Student: A tryptophan, with its broad indole ring, sits among leucines and prolines in a loop near the start of this target, a JAB domain-containing protein from Pseudomonadota. The binder is a 63-residue minibinder.

Target sequence: MRTSTASKIRTSLDWLPAPLAGLVMLKPLPFGRNGAMLLIEPQLLERLLGLRQLTASAPEAGGILMGYRRGPHTHVTEATFPTAADVQRRFGFFRHATHHQRVSRRRWKESGETIDYVGEWHTHPEDAPLPSGVDLKHWQDIAQGVSKPMVFLIVGRVSNWCGVGMGAELTCVSDM

Starting binder: REEYYFVRVKDEDAEDGEDDYLYFFVLVPDDEDKTPEDLTPSDVKQVYGWDSKNKLVEVKLAN

Co-folded model of the target and the binder:
Amino acid sequence: MRTSTASKIRTSLDWLPAPLAGLVMLKPLPFGRNGAMLLIEPQLLERLLGLRQLTASAPEAGGILMGYRRGPHTHVTEATFPTAADVQRRFGFFRHATHHQRVSRRRWKESGETIDYVGEWHTHPEDAPLPSGVDLKHWQDIAQGVSKPMVFLIVGRVSNWCGVGMGAELTCVSDM
Amino acid sequence: REEYYFVRVKDEDAEDGEDDYLYFFVLVPDDEDKTPEDLTPSDVKQVYGWDSKNKLVEVKLAN
């Protein structure tokens, strides 16, 4: 596993180029009231966009989100994707919990207990999706069961909806 | 008004099966006359990284 991040950070920063444009700058989105930020890796988001419901018969897809809890920030780097054990319908995705949970546990172990379960995603057939009442109830149940920020992402045909839940509070993340 | 970025840096010491990247969280002032391409290390007000347990660590900038 990786050595102390503090040591590598000092070394890396001694070499910060000028201008910063030589580095990959990723713009995170604020959530909540405490300066906490959400970053979804662009390459991961691109993979999720590949499962958009672009045809009339396209079924919903979904899975869990995984990544790092970096101080108060949530950094989403990985996801699970539909398997044959999952049920996919045009207006519903039903995740087979055991398989997705097994993947999450494996990644957690492989990463030295640093990559964690951080949320869920699924697609909607609308251009600009909003969570349904069923989505909201499900996600509130999840967020109440976990005392950490949980990311909920709906991938639409044109734009996406993203929210972050902690306890009873579910906050929409702007400009997703 | 301040802007925040995650800065991704290739980890030249990464081995197979390790993450290829290190991440930093940097705070820069909100300056309407500058784009990210115009920013220099002297524009950075604070830099954070994370220890092996993902706790924030403030990093001293090299001057």

How do they meet?

Tutor: The structures and every change in binding discussed here come from computation, not experiment. That tryptophan is the target's Trp15. Farther along, the target's Val24 and Leu26 form backbone hydrogen bonds with the binder's first strand, while other binder strands reach the target around Arg70 and His73. Each design is compared with the parent sequence, the best so far.

Student: In R8D/D19V, the binder's Arg8 starts out against the target's Val24 and salt-bridged to Glu41, while loop residue Asp19 hydrogen-bonds to the target's Tyr68. Is predicted binding up, down or flat?

Tutor: Down, with no reliable placement of the binder. An aspartate may repel Glu41, and valine's side chain cannot hydrogen-bond, so either edit could be responsible.

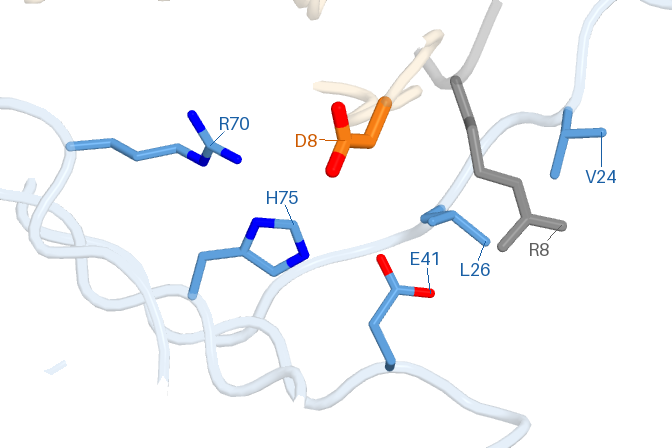
R8D laid onto the parent's pose near Val24 and Glu41, with the old side chain gray, the new one orange and target residues blue. Only one of the repeated predictions is pictured each time, with dashes for its possible hydrogen bonds; the discussion ignores those that don't recur across predictions.

Student: Does E3F/V47I raise predicted binding? The binder's Glu3 forms a salt bridge with the target's Lys27, and Val47, in its third strand, touches the target's Leu13.

Tutor: It doesn't; it lowers it, and the pose becomes uncertain. Phenylalanine gives up the charge pairing, though the bulkier isoleucine might also contribute.

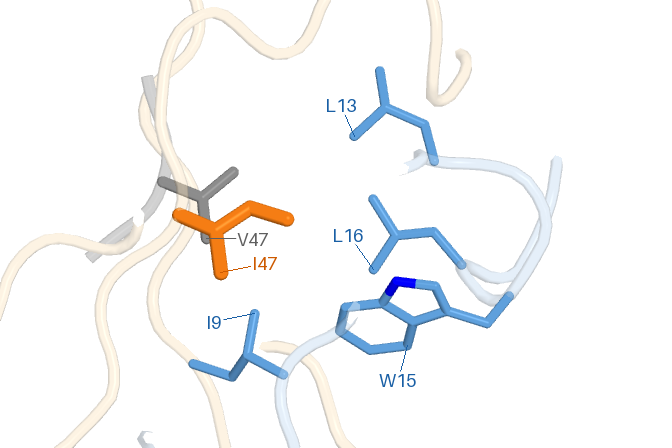
V47I with the target's Ile9, Leu13, Trp15 and Leu16.

Student: The binder's Ala62, in its tail, rests against the target's Asp14. What's the predicted verdict on A62E?

Tutor: Unfavorable: weaker binding, without a dependable pose. Placing one carboxylate beside another plausibly causes repulsion.

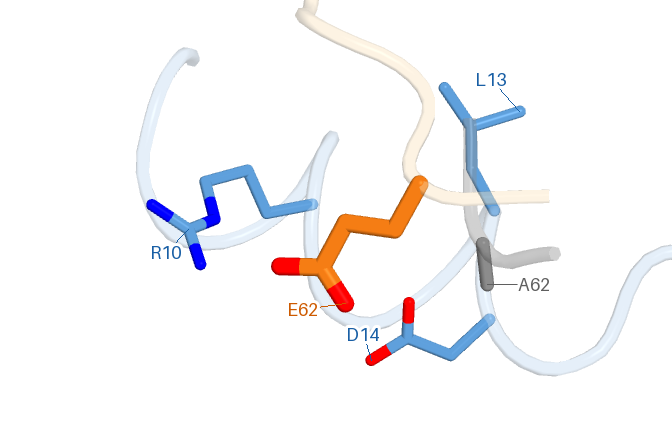
A62E laid onto the parent's pose near the target's Arg10, Leu13 and Asp14.

Student: The binder's Phe6 bonds to the backbone of the target's Leu26 and nestles among Pro28, Leu39 and His73; Asp19 has its bond to Tyr68. Is modelled binding lower or higher after F6W/D19P?

Tutor: Neither; essentially the same, so the parent sequence stays. Trp6 keeps those contacts and reaches the target's Arg70 and His75, while Pro19 only grazes Tyr68. The larger ring seems to fit, but gains and losses may cancel.

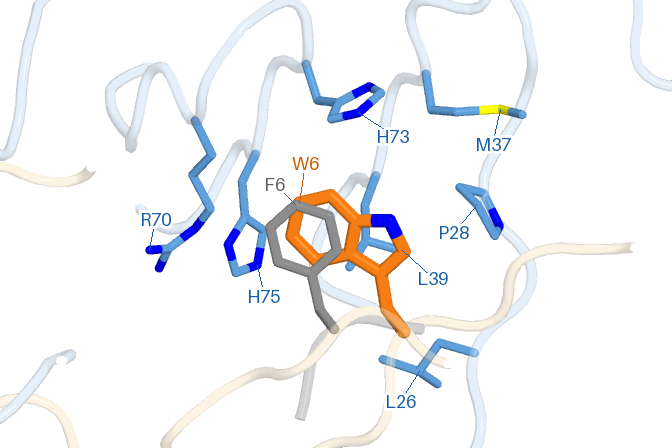
F6W among the target's Pro28, Leu39, Arg70, His73 and His75.

Student: F6Q/R8V replaces that same ring and the binder arginine paired with the target's Glu41. Up, down or flat in the prediction?

Tutor: Down, and no clear pose emerges. Glutamine probably suits the largely nonpolar hollow poorly, and valine cannot form the salt bridge.

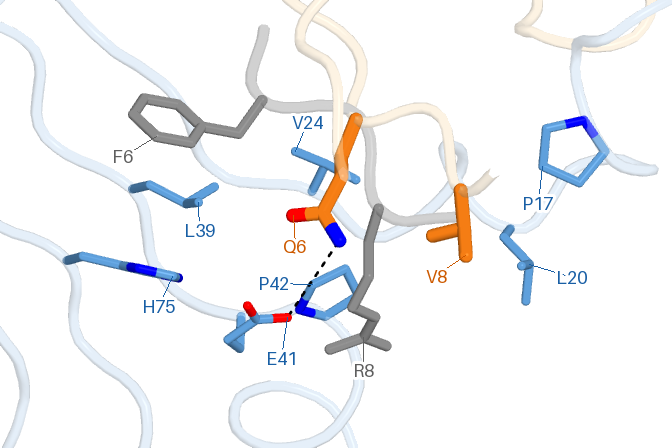
F6Q/R8V with the target's Val24, Leu39, Glu41 and His75.

Student: E3K changes only the binder glutamate that pairs with the target's Lys27. Is it expected to raise binding?

Tutor: No, to lower it, leaving the binder's placement in doubt. Lysine facing lysine likely turns attraction into repulsion.

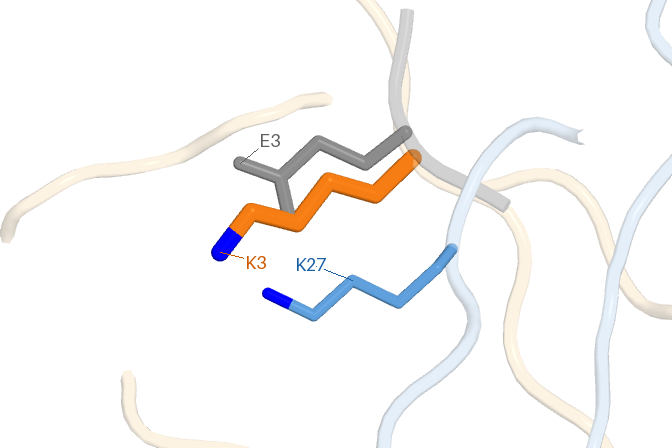
E3K beside the target's Lys27.

Student: The binder's Phe25, in the second strand, lies against the target's Met37 and His73, and Asn54 shares a backbone hydrogen bond with the target's Gly71. What's the computed verdict on F25Y/N54Y?

Tutor: Unfavorable: weaker binding, with no trustworthy pose. Both residues grow, so crowding is possible at either position.

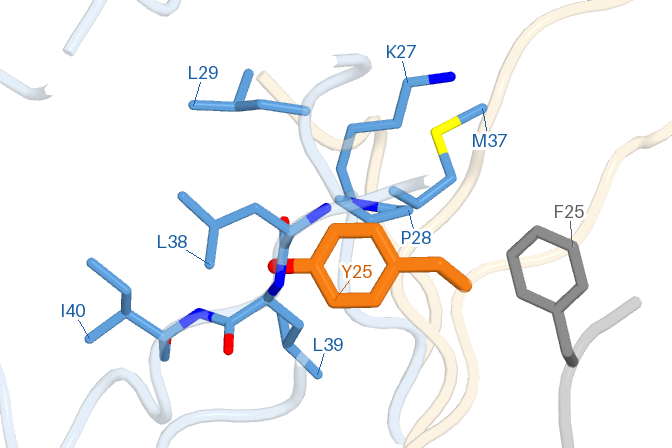
F25Y laid onto the parent's pose near the target's Pro28, Met37 and Leu39.

Student: F6V/F24K replaces the binder ring beside the target's Pro28 and Leu39, along with Phe24, which has no consistent target contact. Is predicted binding lower or higher?

Tutor: Lower, and the pose is unresolved. Valine may underfill the hollow, while lysine could disturb the binder's own packing.

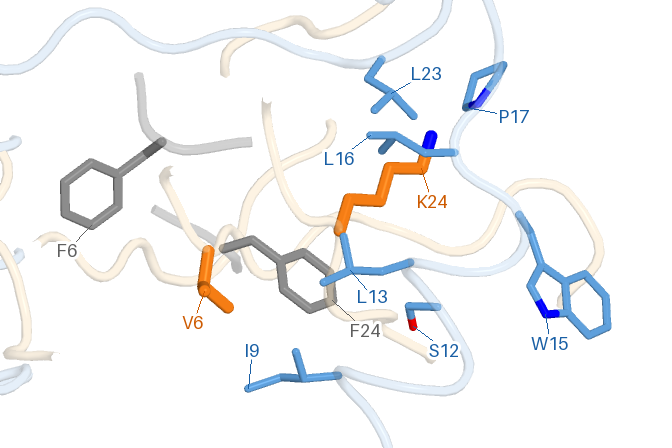
F6V/F24K laid onto the parent's pose, with the target's Leu13, Trp15, Leu16 and Leu23.

Student: F6Y/F24L changes the same binder rings, one in that hollow and one without a steady partner. Does modelled binding go up, down or stay flat?

Tutor: Down, again without a reliable pose. The hydroxyl may be awkward near the target's Leu39, or position 24 may need a ring; this pair cannot distinguish them.

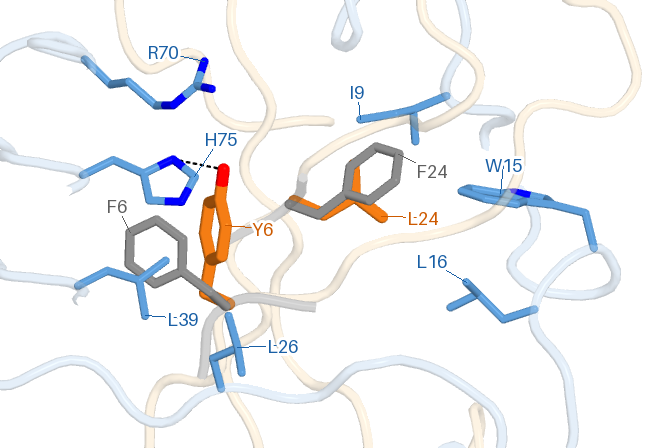
F6Y/F24L with the target's Trp15, Leu26, Leu39 and His75.

Student: The binder's Tyr5 lies along the target's Met25 and Lys27, and Arg8 pairs with Glu41. Does Y5I/R8K raise predicted binding?

Tutor: It doesn't; it lowers it, and placement is uncertain. Lysine keeps the charge but may miss arginine's bonding geometry, and isoleucine lacks tyrosine's flat face.

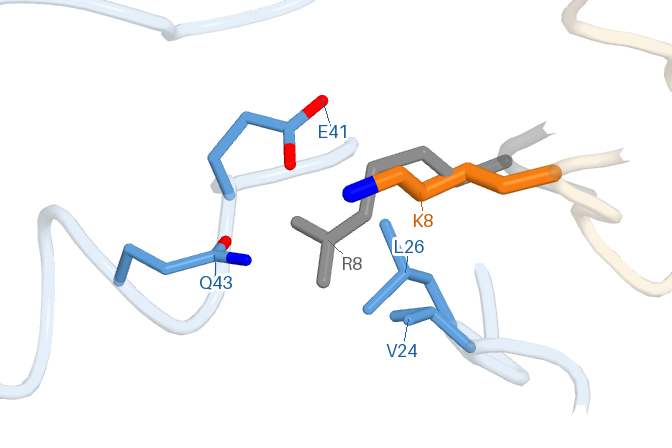
R8K near the target's Val24, Leu26, Glu41 and Gln43.

Student: The binder's Phe24 has no steady partner, and its loop residue Pro41 touches the target's Ala18 and Leu20. What's the predicted verdict on F24Y/P41K?

Tutor: Favorable: stronger binding, and both edits enter the parent sequence. Tyr24 meets the target's Leu13 and Trp15. Lys41 lies against Leu16 and Ala18 and makes a backbone hydrogen bond with Ala18, perhaps because it has the amide hydrogen that proline lacks. Either edit could supply the gain.

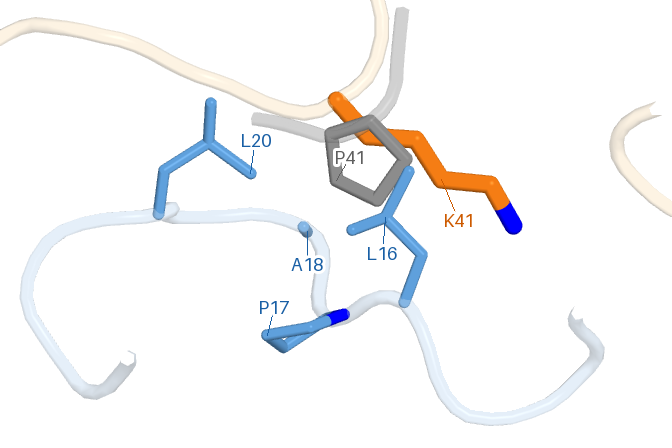
P41K beside the target's Leu16, Pro17, Ala18 and Leu20.

Student: In this parent, the binder's Asp19 only brushes the target's Tyr68, while Trp50 leans on the target's Arg70 and hydrogen-bonds to its backbone. Is expected binding lower or higher after D19E/W50F?

Tutor: Higher, so both are carried forward. Glu19 rests against Tyr68 and forms a salt bridge with Arg70, probably thanks to its longer reach. Phe50 loses the hydrogen bond but contacts both Arg70 and His73. The credit can't be divided.

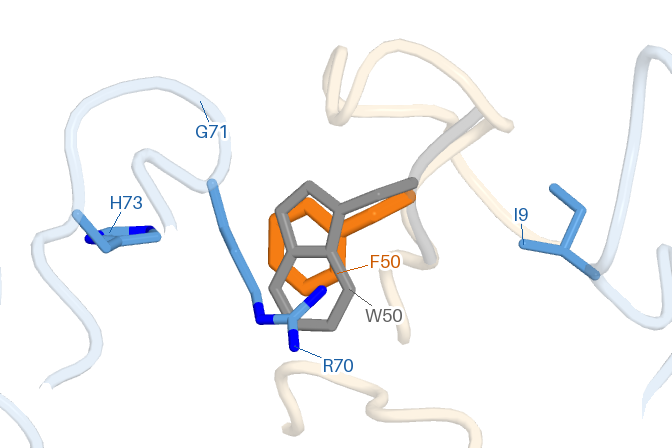
W50F near the target's Arg70, Gly71 and His73.

Student: With the binder's Glu3 paired to the target's Lys27, and Tyr24 against the target's Trp15, does E3D/Y24I send predicted binding up, down or leave it flat?

Tutor: Down, by a lot. Yet Asp3 keeps the salt bridge and Ile24 still touches Trp15, so the contacts don't explain the drop.

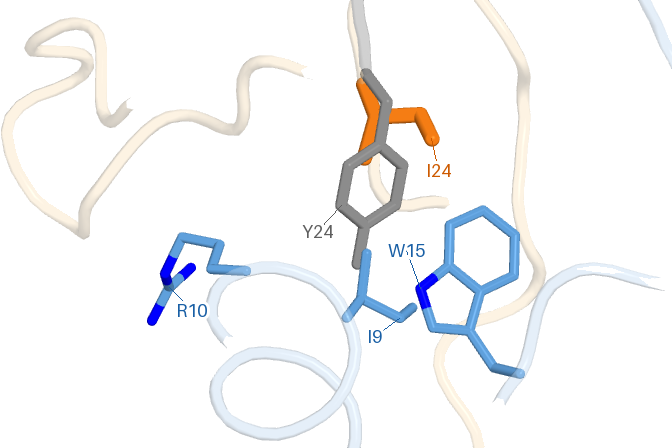
Y24I with the target's Ile9, Arg10 and Trp15.

Student: The binder's loop residue Val59 now sits against the target's Thr11 and Ser12. Does V59I raise computed binding?

Tutor: It does, and it joins the parent sequence. Ile59 contacts Thr11 and Leu13, where its extra carbon likely improves nonpolar packing. Elsewhere, the binder's Val7 and Val9 meet the target's Trp15, and Asp11 pairs with the target's Arg10, although Lys41 loses contact with Leu13.

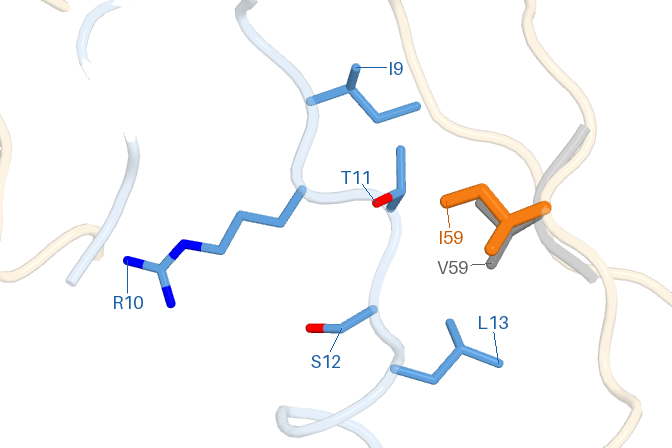
V59I beside the target's Thr11, Ser12 and Leu13.

Student: The binder's Leu22, in the second strand, touches the target's Arg10, and Ser52 skims the target's Ala6 and Ser7. What's the modelled verdict on L22P/S52E?

Tutor: Very unfavorable: much weaker binding and no dependable pose. Proline often disrupts strands, making it a suspect, but the glutamate isn't cleared.

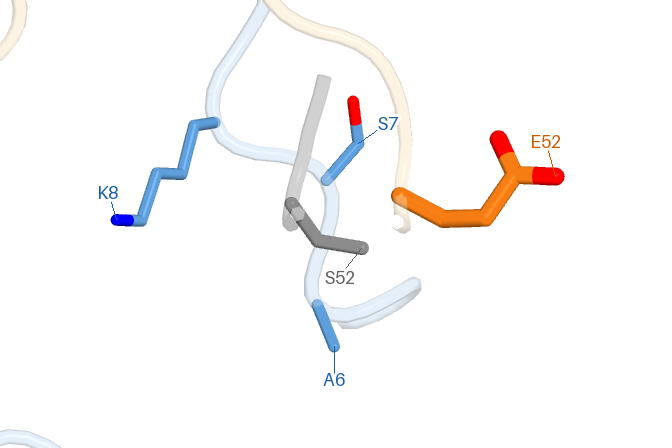
S52E laid onto the parent's pose near the target's Ala6, Ser7 and Lys8.

Student: R8I/L22M replaces the binder's partners for the target's Glu41 and Arg10, respectively. Is predicted binding lower or higher?

Tutor: Far lower, with the pose unsettled. Losing the salt bridge is a plausible cause, though methionine may contribute.

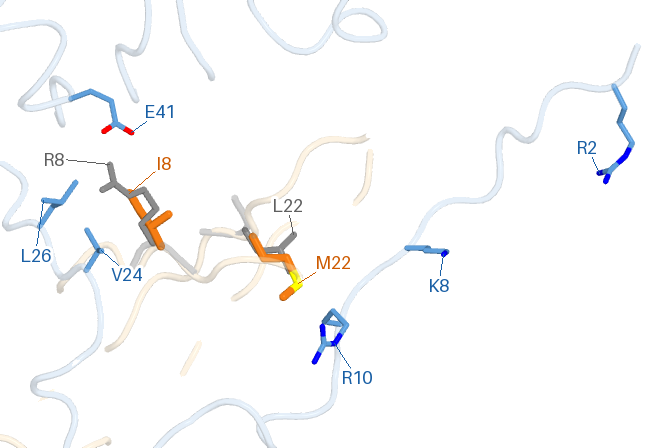
R8I/L22M with the target's Arg10, Val24 and Glu41.

Student: The binder's Phe25 still lies against the target's Met37 and His73, and Lys60 hardly reaches the target's Leu13. Up, down or flat for F25L/K60E, as predicted?

Tutor: Flat, so the parent is unchanged. Leu25 keeps the same partners and Glu60 stays peripheral, suggesting that a smaller nonpolar side chain can serve at 25.

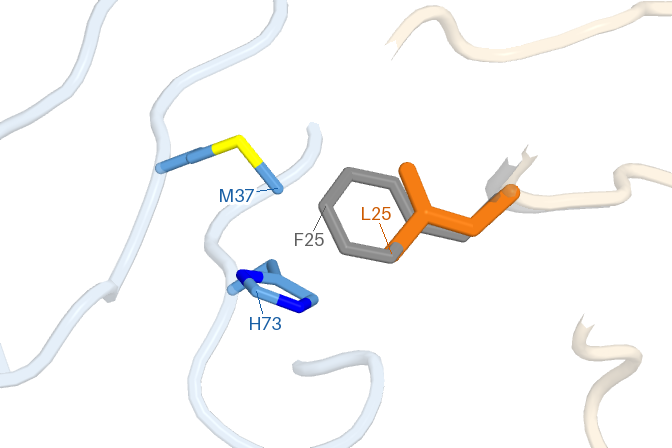
F25L beside the target's Met37 and His73.

Student: Does F25W, enlarging that binder ring against the target's Met37 and His73, raise expected binding?

Tutor: It doesn't; it lowers it. Trp25 touches the same residues, so contacts alone give no reason. Limited room would fit the leucine and tyrosine results too.

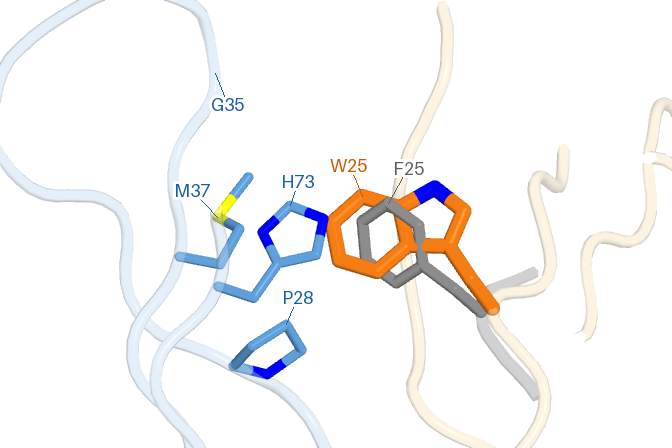
F25W among the target's Pro28, Gly35, Met37 and His73.

Student: Which design comes out best overall?

Tutor: The one carrying D19E/F24Y/P41K/W50F/V59I. It is predicted to bind far better than the start, with a confidently modelled interface in which the binder's Tyr24 also hydrogen-bonds to the target's Trp15.

Final binder: REEYYFVRVKDEDAEDGEEDYLYYFVLVPDDEDKTPEDLTKSDVKQVYGFDSKNKLVEIKLAN

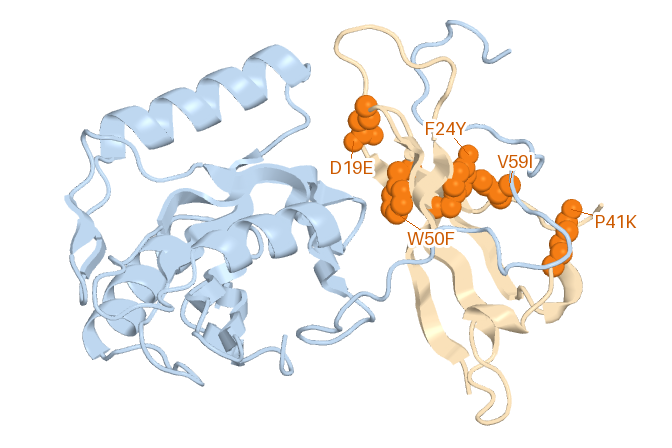
The final complex, target pale blue and binder pale orange, with side chains that differ from the start as orange spheres.

Student: So what does this target want from a binder?

Tutor: The predictions favor a first strand bonded to the backbone of the target's Val24 and Leu26. It carries glutamate at 3 for Lys27, a large ring at 6 for Pro28 and Leu39, and arginine at 8 for Glu41. Phenylalanine or tryptophan seems to serve at 6. Every design replacing Arg8 fares worse, though each includes another edit.

Along the target's Trp15 loop, they favor isoleucine at binder position 59, the one gain traced to a single edit, and tyrosine at 24 together with lysine at 41. Around the target's Arg70, they favor glutamate at 19 together with phenylalanine at 50. Against the target's Met37 and His73, position 25 appears to want a moderate nonpolar side chain, phenylalanine or leucine.

They argue against lysine at 3, glutamate at 62 and tryptophan at 25, and, less certainly, against proline within the second strand.